# Substitutions in a minibinder against an RluA family pseudouridine synthase

The target was an RluA family pseudouridine synthase from Gammaproteobacteria.

Target sequence: MISLSLDRFIHYLDDDLVVINKPAGMPSVPGKNPHFPHNLYHWLQNEMPPIYVVHRLDTNTSGLIVFARTRRAQSLISQQFQNRHINKTYFALVQGRPKQNYIEVHYPIASDWPRRPLQKLDWNTGKPCLTQLIVAENRENHTLVELHPITGRSHQLRIHCALLGLPIVGCELYATPDPGAFGRFIPPLQVSDKQLHLHAAKLEITQPTTAERLIFEATAEFMK

Starting binder: DKEEAKEQYEKAQEDFTDEMIDLFQEMKEADDDDDKKKIKKELEKAHERFFEAVIRYQKARKQ

Modelled complex:
């Protein structure tokens, strides 16, 4: 039986998958600390088992996330992610105003091992990354941008925007560039609860049983 | 004073963003290791100039 609270976040449900409009501040999956009180995977697993993870959003990222409801669906949906057959569109509010309306960001990204969970630009050991950035609307001190992650590396959209000098509003992890090492960031002294203005607004996926192409859309308040 | 520092920071941010876009496009198109090394040095210089503006702005906000 699905609780009334969980039902408000369900965007789509069928026999193979469930799509959730995740609120910002809720982790997608359990973290390193098993005492983490709230995450979406455990909530779904308690209310409507079985649930299988196929991808994740950052804790402070809001918007569309999909879980599989069978092991077969998990395998087939995971293959779609691996083969890049899933299309994802994000929106973000960034500080600053680029002159270009379209930017391709190709910065290779690696984990910054001593400063986990931070990522860094690394030309030598970084994994290939591609983000397409499209200006959607210029505002007084901010710009609404549409982001298309062609690859899906950890924090890719957040660090790509920060490296351009267009940090996402509310992004504390990538707020302070390292003055001695371009492409690295200084960890914040204290993690803020400020809302990250990054939202997974559109998800396009193939239903694993029927082969029908499904398109899901959800907006965030900052997009309006 | 605080308004002037904000305007200087915003200008520095625009300049940095423009430089990053141009230099990374040059990096993508570069075939020669010597050209890539030159572009990386230009990225570091642009970063240093922007970081100086960030520090000046942070100091002005504390007043």

Every structure and effect on binding reported here came from computation, not experiment.

## The target's K99, H106 and neighbouring loops

Round 1 paired D18E with H47Y. Binder D18 had formed a salt bridge with target K99, while H47 lay against target P177 and F182 and hydrogen-bonded to the D178 backbone. Predicted affinity was flat, and the starting design remained the baseline. Both new residues reproduced these contacts, probably because glutamate kept the charge and tyrosine still offered a ring with a hydrogen-bond donor.

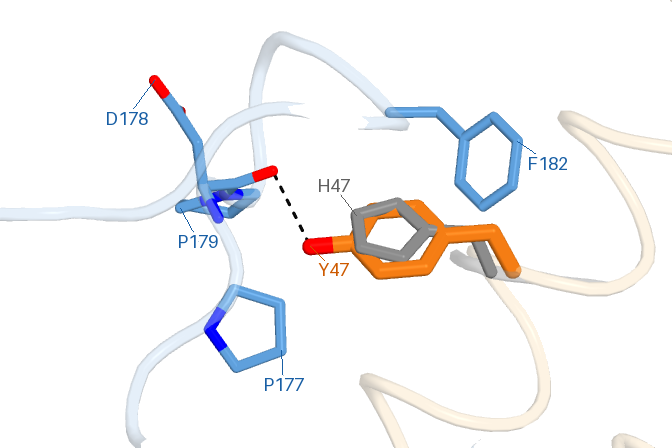
H47Y beside target P177, D178, P179 and F182, with the old side chain gray, the new one orange and target residues blue. Throughout, dashed lines are the polar contacts of just the one model drawn; the discussion ignores those that don't recur across predictions.

Round 2 made E14L and K28L. E14 had no consistent partner, whereas K28 salt-bridged to target E104 and both touched and hydrogen-bonded to H106. With these applied, binding was presumably maintained, and the baseline stood. L14 reached target R97, and L28 kept only nonpolar contact with H106. The lysine's polar bonds were perhaps dispensable, or the new contact offset their loss.

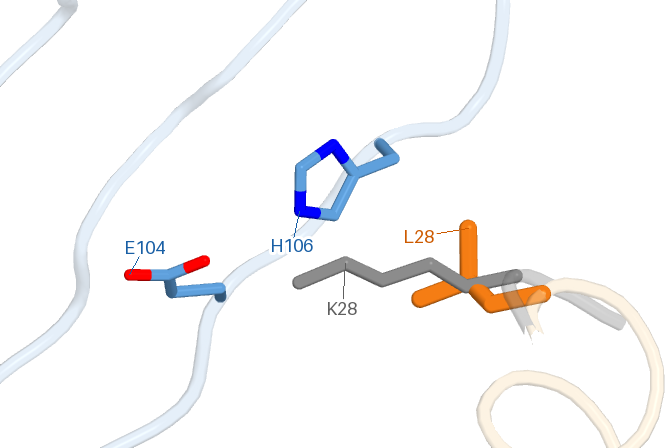
K28L with target E104 and H106.

Round 3 combined F16L, at a ring resting on target L164 and G165, with D18V, at the partner of target K99. The mutant was expected to bind about as well as the baseline and was not kept. L16 only grazed target L163 to G165, and V18 brushed Q100. Gains elsewhere, including a hydrogen bond from binder H47 to target Y107, may have balanced the losses.

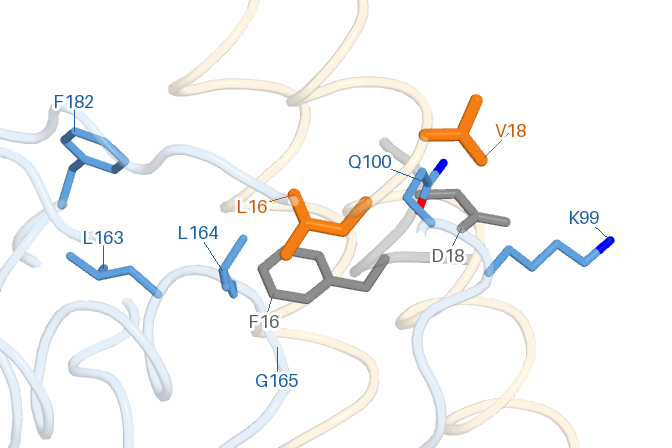
F16L and D18V with target K99, Q100, L163 to G165 and F182.

## Helix 2 at the target's proline-rich loop

Round 4 joined H47Y, next to target P177, D178 and F182, to F51K, whose original ring lay on target P179. Predicted affinity was reduced, and the pair was dropped. The binder could not be placed reliably. Since Y47 had been tolerated in round 1, the likelier cause was a charged lysine facing a nonpolar proline.

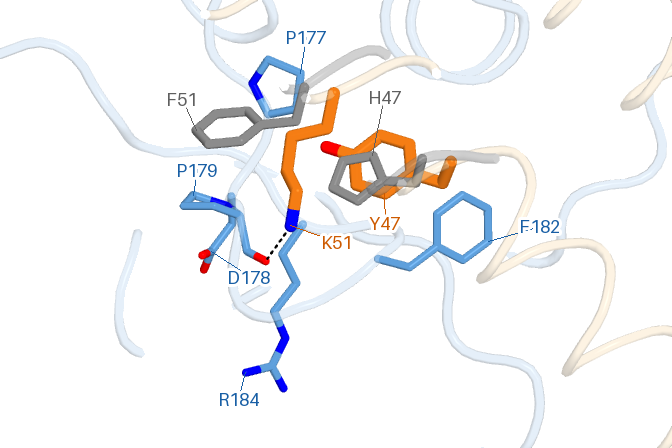
H47Y and F51K with target P177 to P179, F182 and R184.

Round 5 tested E14K, at a position without a lasting contact, and H47R, at the ring against target P177 and F182. Computed affinity fell sharply, so neither was retained. No dependable bound arrangement emerged. Arginine may have fitted poorly where histidine and tyrosine rings had both worked, though K14 could also have been repelled by target R97 and K99.

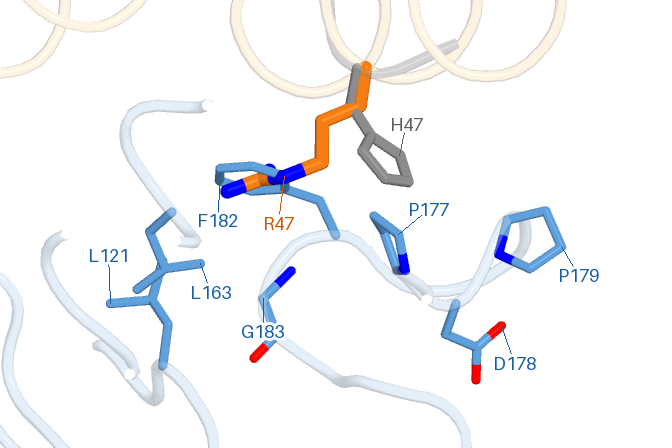
H47R laid onto the baseline pose, near target L163, P177 to P179 and F182.

## The middle of the two helices

Round 6 introduced M20W and I21Q. M20 had touched target F182, and I21 had sat against Q100 and I103. With both in place, binding was presumably weakened, and the baseline held. The binding pose was uncertain. Tryptophan might have crowded the interface, or polar glutamine might have been a poor partner for target I103.

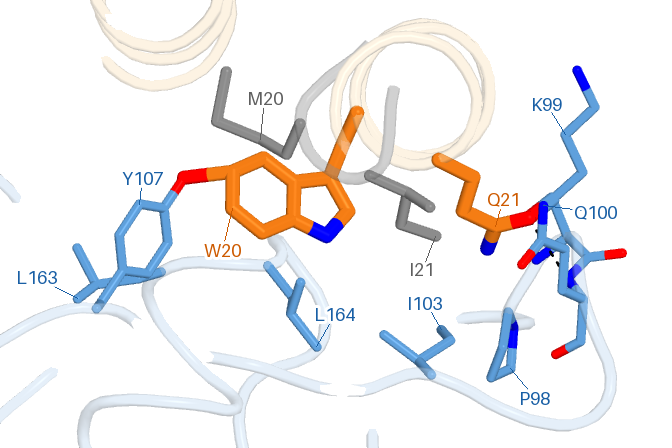
M20W and I21Q with target P98 to Q100, I103, Y107, L163 and L164.

Round 7 made L43K alone, replacing a leucine in contact with target W123 and F182. This mutant was expected to bind far less avidly than the baseline and was discarded. It had no convincing docked position. The loss belonged to this one substitution, most plausibly because a charge among aromatic rings would give up water without gaining an ionic partner.

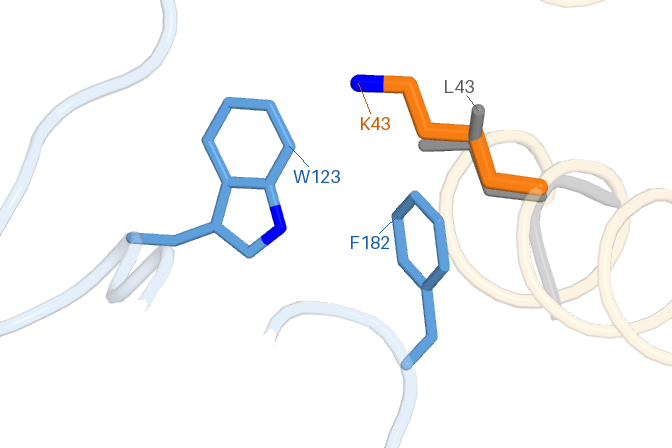
L43K laid onto the baseline pose, beside target W123 and F182.

Round 8 coupled M20W with M27F, replacing methionines that touched target F182 and W123, respectively. Modelled affinity was reduced, and the baseline was unchanged. The model gave no trustworthy placement. Both tryptophan-bearing variants had now fared worse, suggesting limited room at binder position 20, although each carried another substitution.

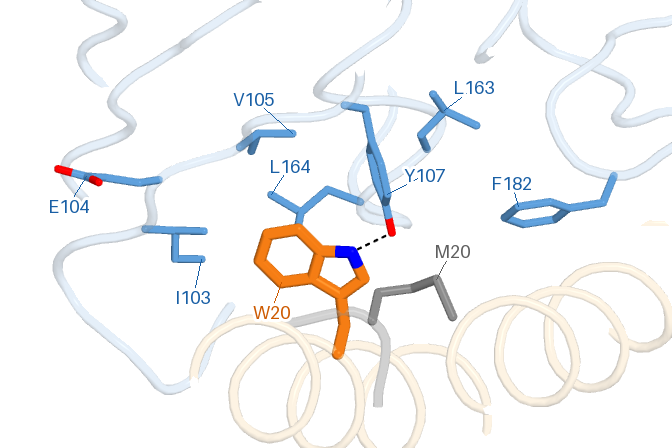
M20W with target I103 to V105, Y107, L163, L164 and F182.

## Helix 1 along the target's I103–Y107 and L163–G165 stretches

Round 9 brought together F16T and D18E, at the ring on target L164 and G165 and the acid paired with K99. Predicted affinity went down, and the variant was set aside. Its position on the target was unresolved. E18 and L16 had each been tolerated earlier, so threonine was probably too small or polar for this patch.

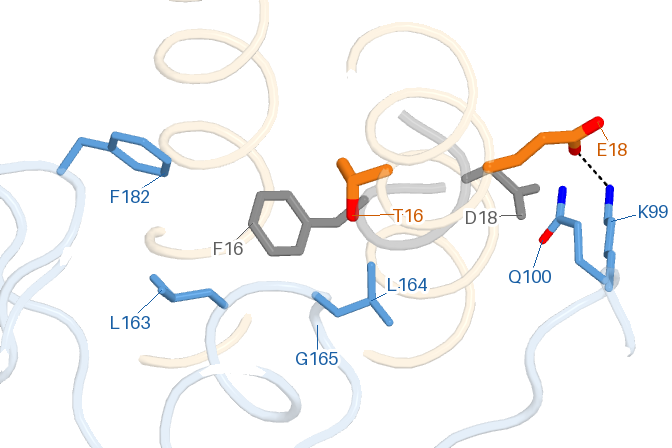
F16T and D18E with target K99, Q100, L163 to G165 and F182.

Round 10 made I21V and R61L. I21 had contacted target Q100 and I103, while R61, on helix 2, had no regular partner. With the pair applied, binding was presumably enhanced, and this became the baseline. V21 kept both neighbours, and L61 met target L189 and Q190. The binder shifted, bringing its M20 and F24 onto target L163 and away from F182 and W123, respectively. The smaller valine, the added nonpolar contact or both may have favored this seating.

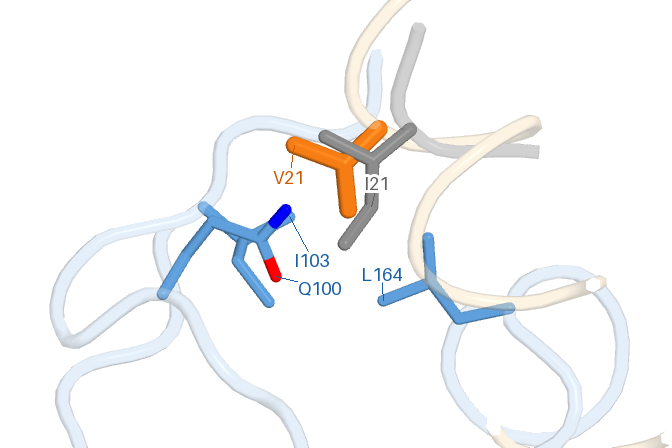
I21V with target Q100, I103 and L164.

Round 11 tested F24L on that new baseline, where the ring touched target V105, H106, Y107, L163 and L164. The mutant was expected to bind far more avidly and was carried forward. L24 retained only target L163, so the contacts did not explain the gain. Perhaps the ring had been crowded and leucine let the helix settle.

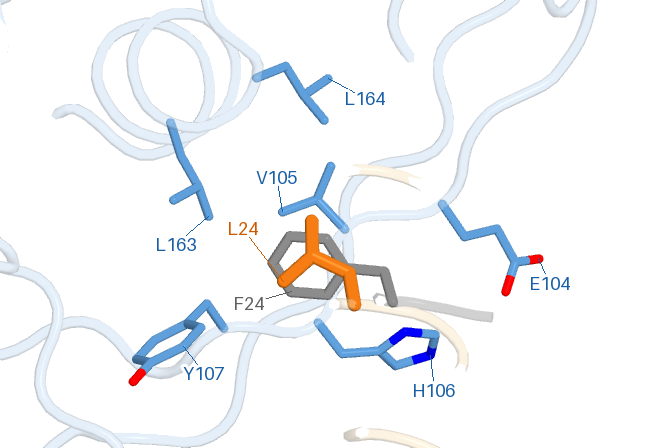
F24L with target E104 to Y107, L163 and L164.

Round 12 paired Q13M with K36R. Q13 had hydrogen-bonded to the backbone of target Q95 and G165, and K36, on helix 2, only skimmed W123. Predicted affinity was greatly reduced, and the pair was rejected. No reliable complex was obtained. Methionine may have left that backbone without a polar partner, but a contribution from R36 could not be excluded.

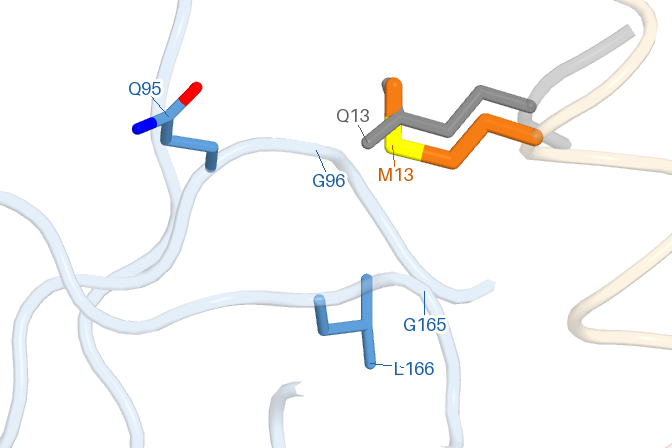
Q13M with target Q95, G96, G165 and L166.

## Both helices and the target's A175–Q190 region

Round 13 combined M20P with F50L. M20 had rested on target L163 and L164, and F50 on P177. Computed affinity dropped steeply, leaving the baseline in place. P20 held no persistent contact, and L50 just reached target L164 and G165. The binder moved, and its T17 lost a hydrogen bond to the target L164 backbone. Proline lacks the amide hydrogen a helix needs and may have distorted helix 1, though its effect was not isolated.

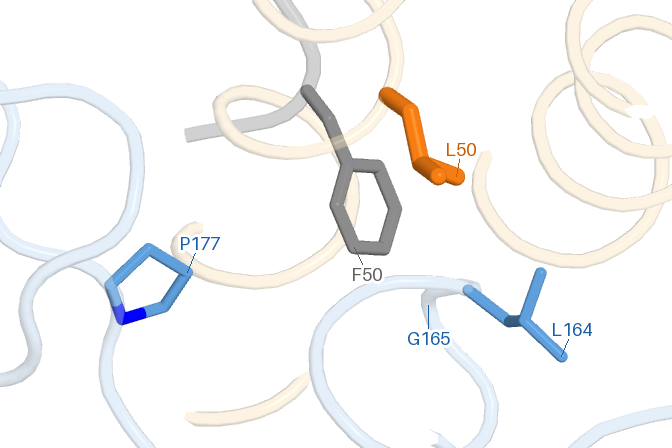
F50L with target L164, G165 and P177.

Round 14 applied K40F and V54T. K40 had lightly touched target Y107, and V54 had leaned on L189. Binding was presumably maintained, and neither was adopted. F40 remained marginal, while T54 kept target L189 and added T176. Threonine's resemblance to valine in shape probably preserved the fit.

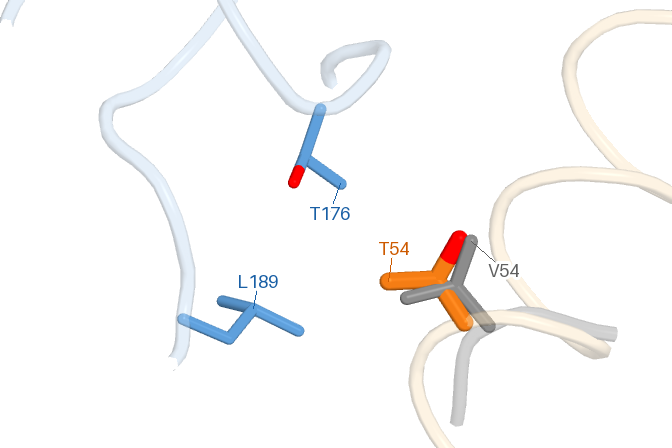
V54T with target T176 and L189.

Round 15 made L43M and F51A. L43 had lain against target Y107 and F182, and F51 against T176 and P179. The mutant was expected to bind more avidly and replaced the baseline. M43 kept both aromatic partners, A51 touched target P177 and P179, and binder E14 gained a salt bridge with target K99. Flexible methionine and compact alanine may have eased the fit while staying nonpolar, unlike the earlier lysines, but neither could be credited alone.

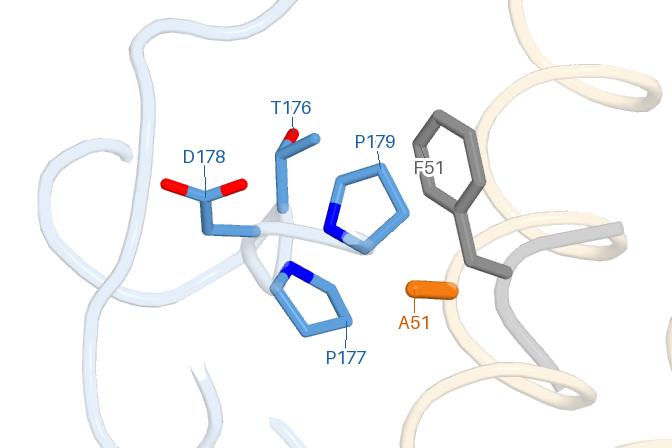
F51A with target T176 to P179.

Round 16 tested Q13R, at the hydrogen-bond partner of the target Q95 and G165 backbone, with V54T, now beside target T176 and P177. Predicted affinity was about the same, so the baseline stayed. R13 lay against both former partners without the hydrogen bonds, and T54 kept only P177. Those bonds therefore seemed dispensable, and the loss in round 12 may instead have reflected methionine's nonpolar character or K36R.

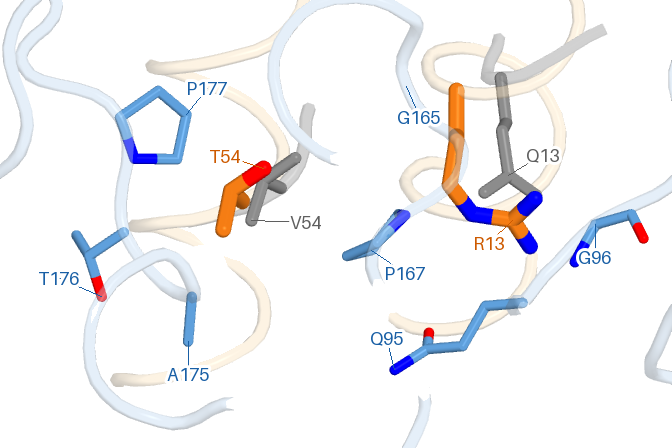
Q13R and V54T with target Q95, G96, G165, P167 and A175 to P177.

## The whole interface

The best design came from round 15 and carried I21V, F24L, L43M, F51A and R61L. It was predicted to bind far better than the start, with a confidently modelled interface, although L61 was no longer among its contacts.

Final binder: DKEEAKEQYEKAQEDFTDEMVDLLQEMKEADDDDDKKKIKKEMEKAHERFAEAVIRYQKALKQ

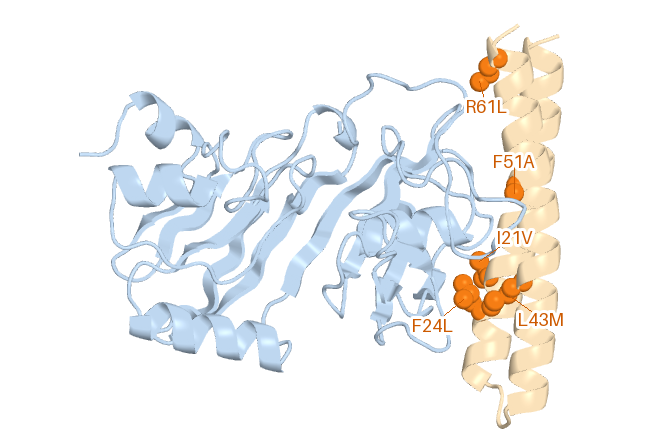
The final complex, with the target pale blue, the binder pale orange and side chains differing from the start as orange spheres.

On helix 1, the predictions favored moderately sized nonpolar side chains: methionine at 20 and especially leucine at 24 against target L163, valine at 21 against I103, and phenylalanine or leucine at 16 near L164. Binder T17 hydrogen-bonded to the target backbone there, and position 13 accepted polar glutamine or arginine. The salt bridges from binder D18 and K28 appeared optional.

On helix 2, they favored methionine or leucine at 43 against target Y107 and F182, a hydrogen-bonding ring at 47 beside P177 and D178, and an uncharged residue such as alanine at 51 against P179.

The clearest thing to avoid was lysine at binder position 43. Paired substitutions also argued, less firmly, against positive charge at 47 or 51, tryptophan or proline at 20, and threonine at 16. Overall, the predictions favored a well-fitting nonpolar face over bulkier side chains.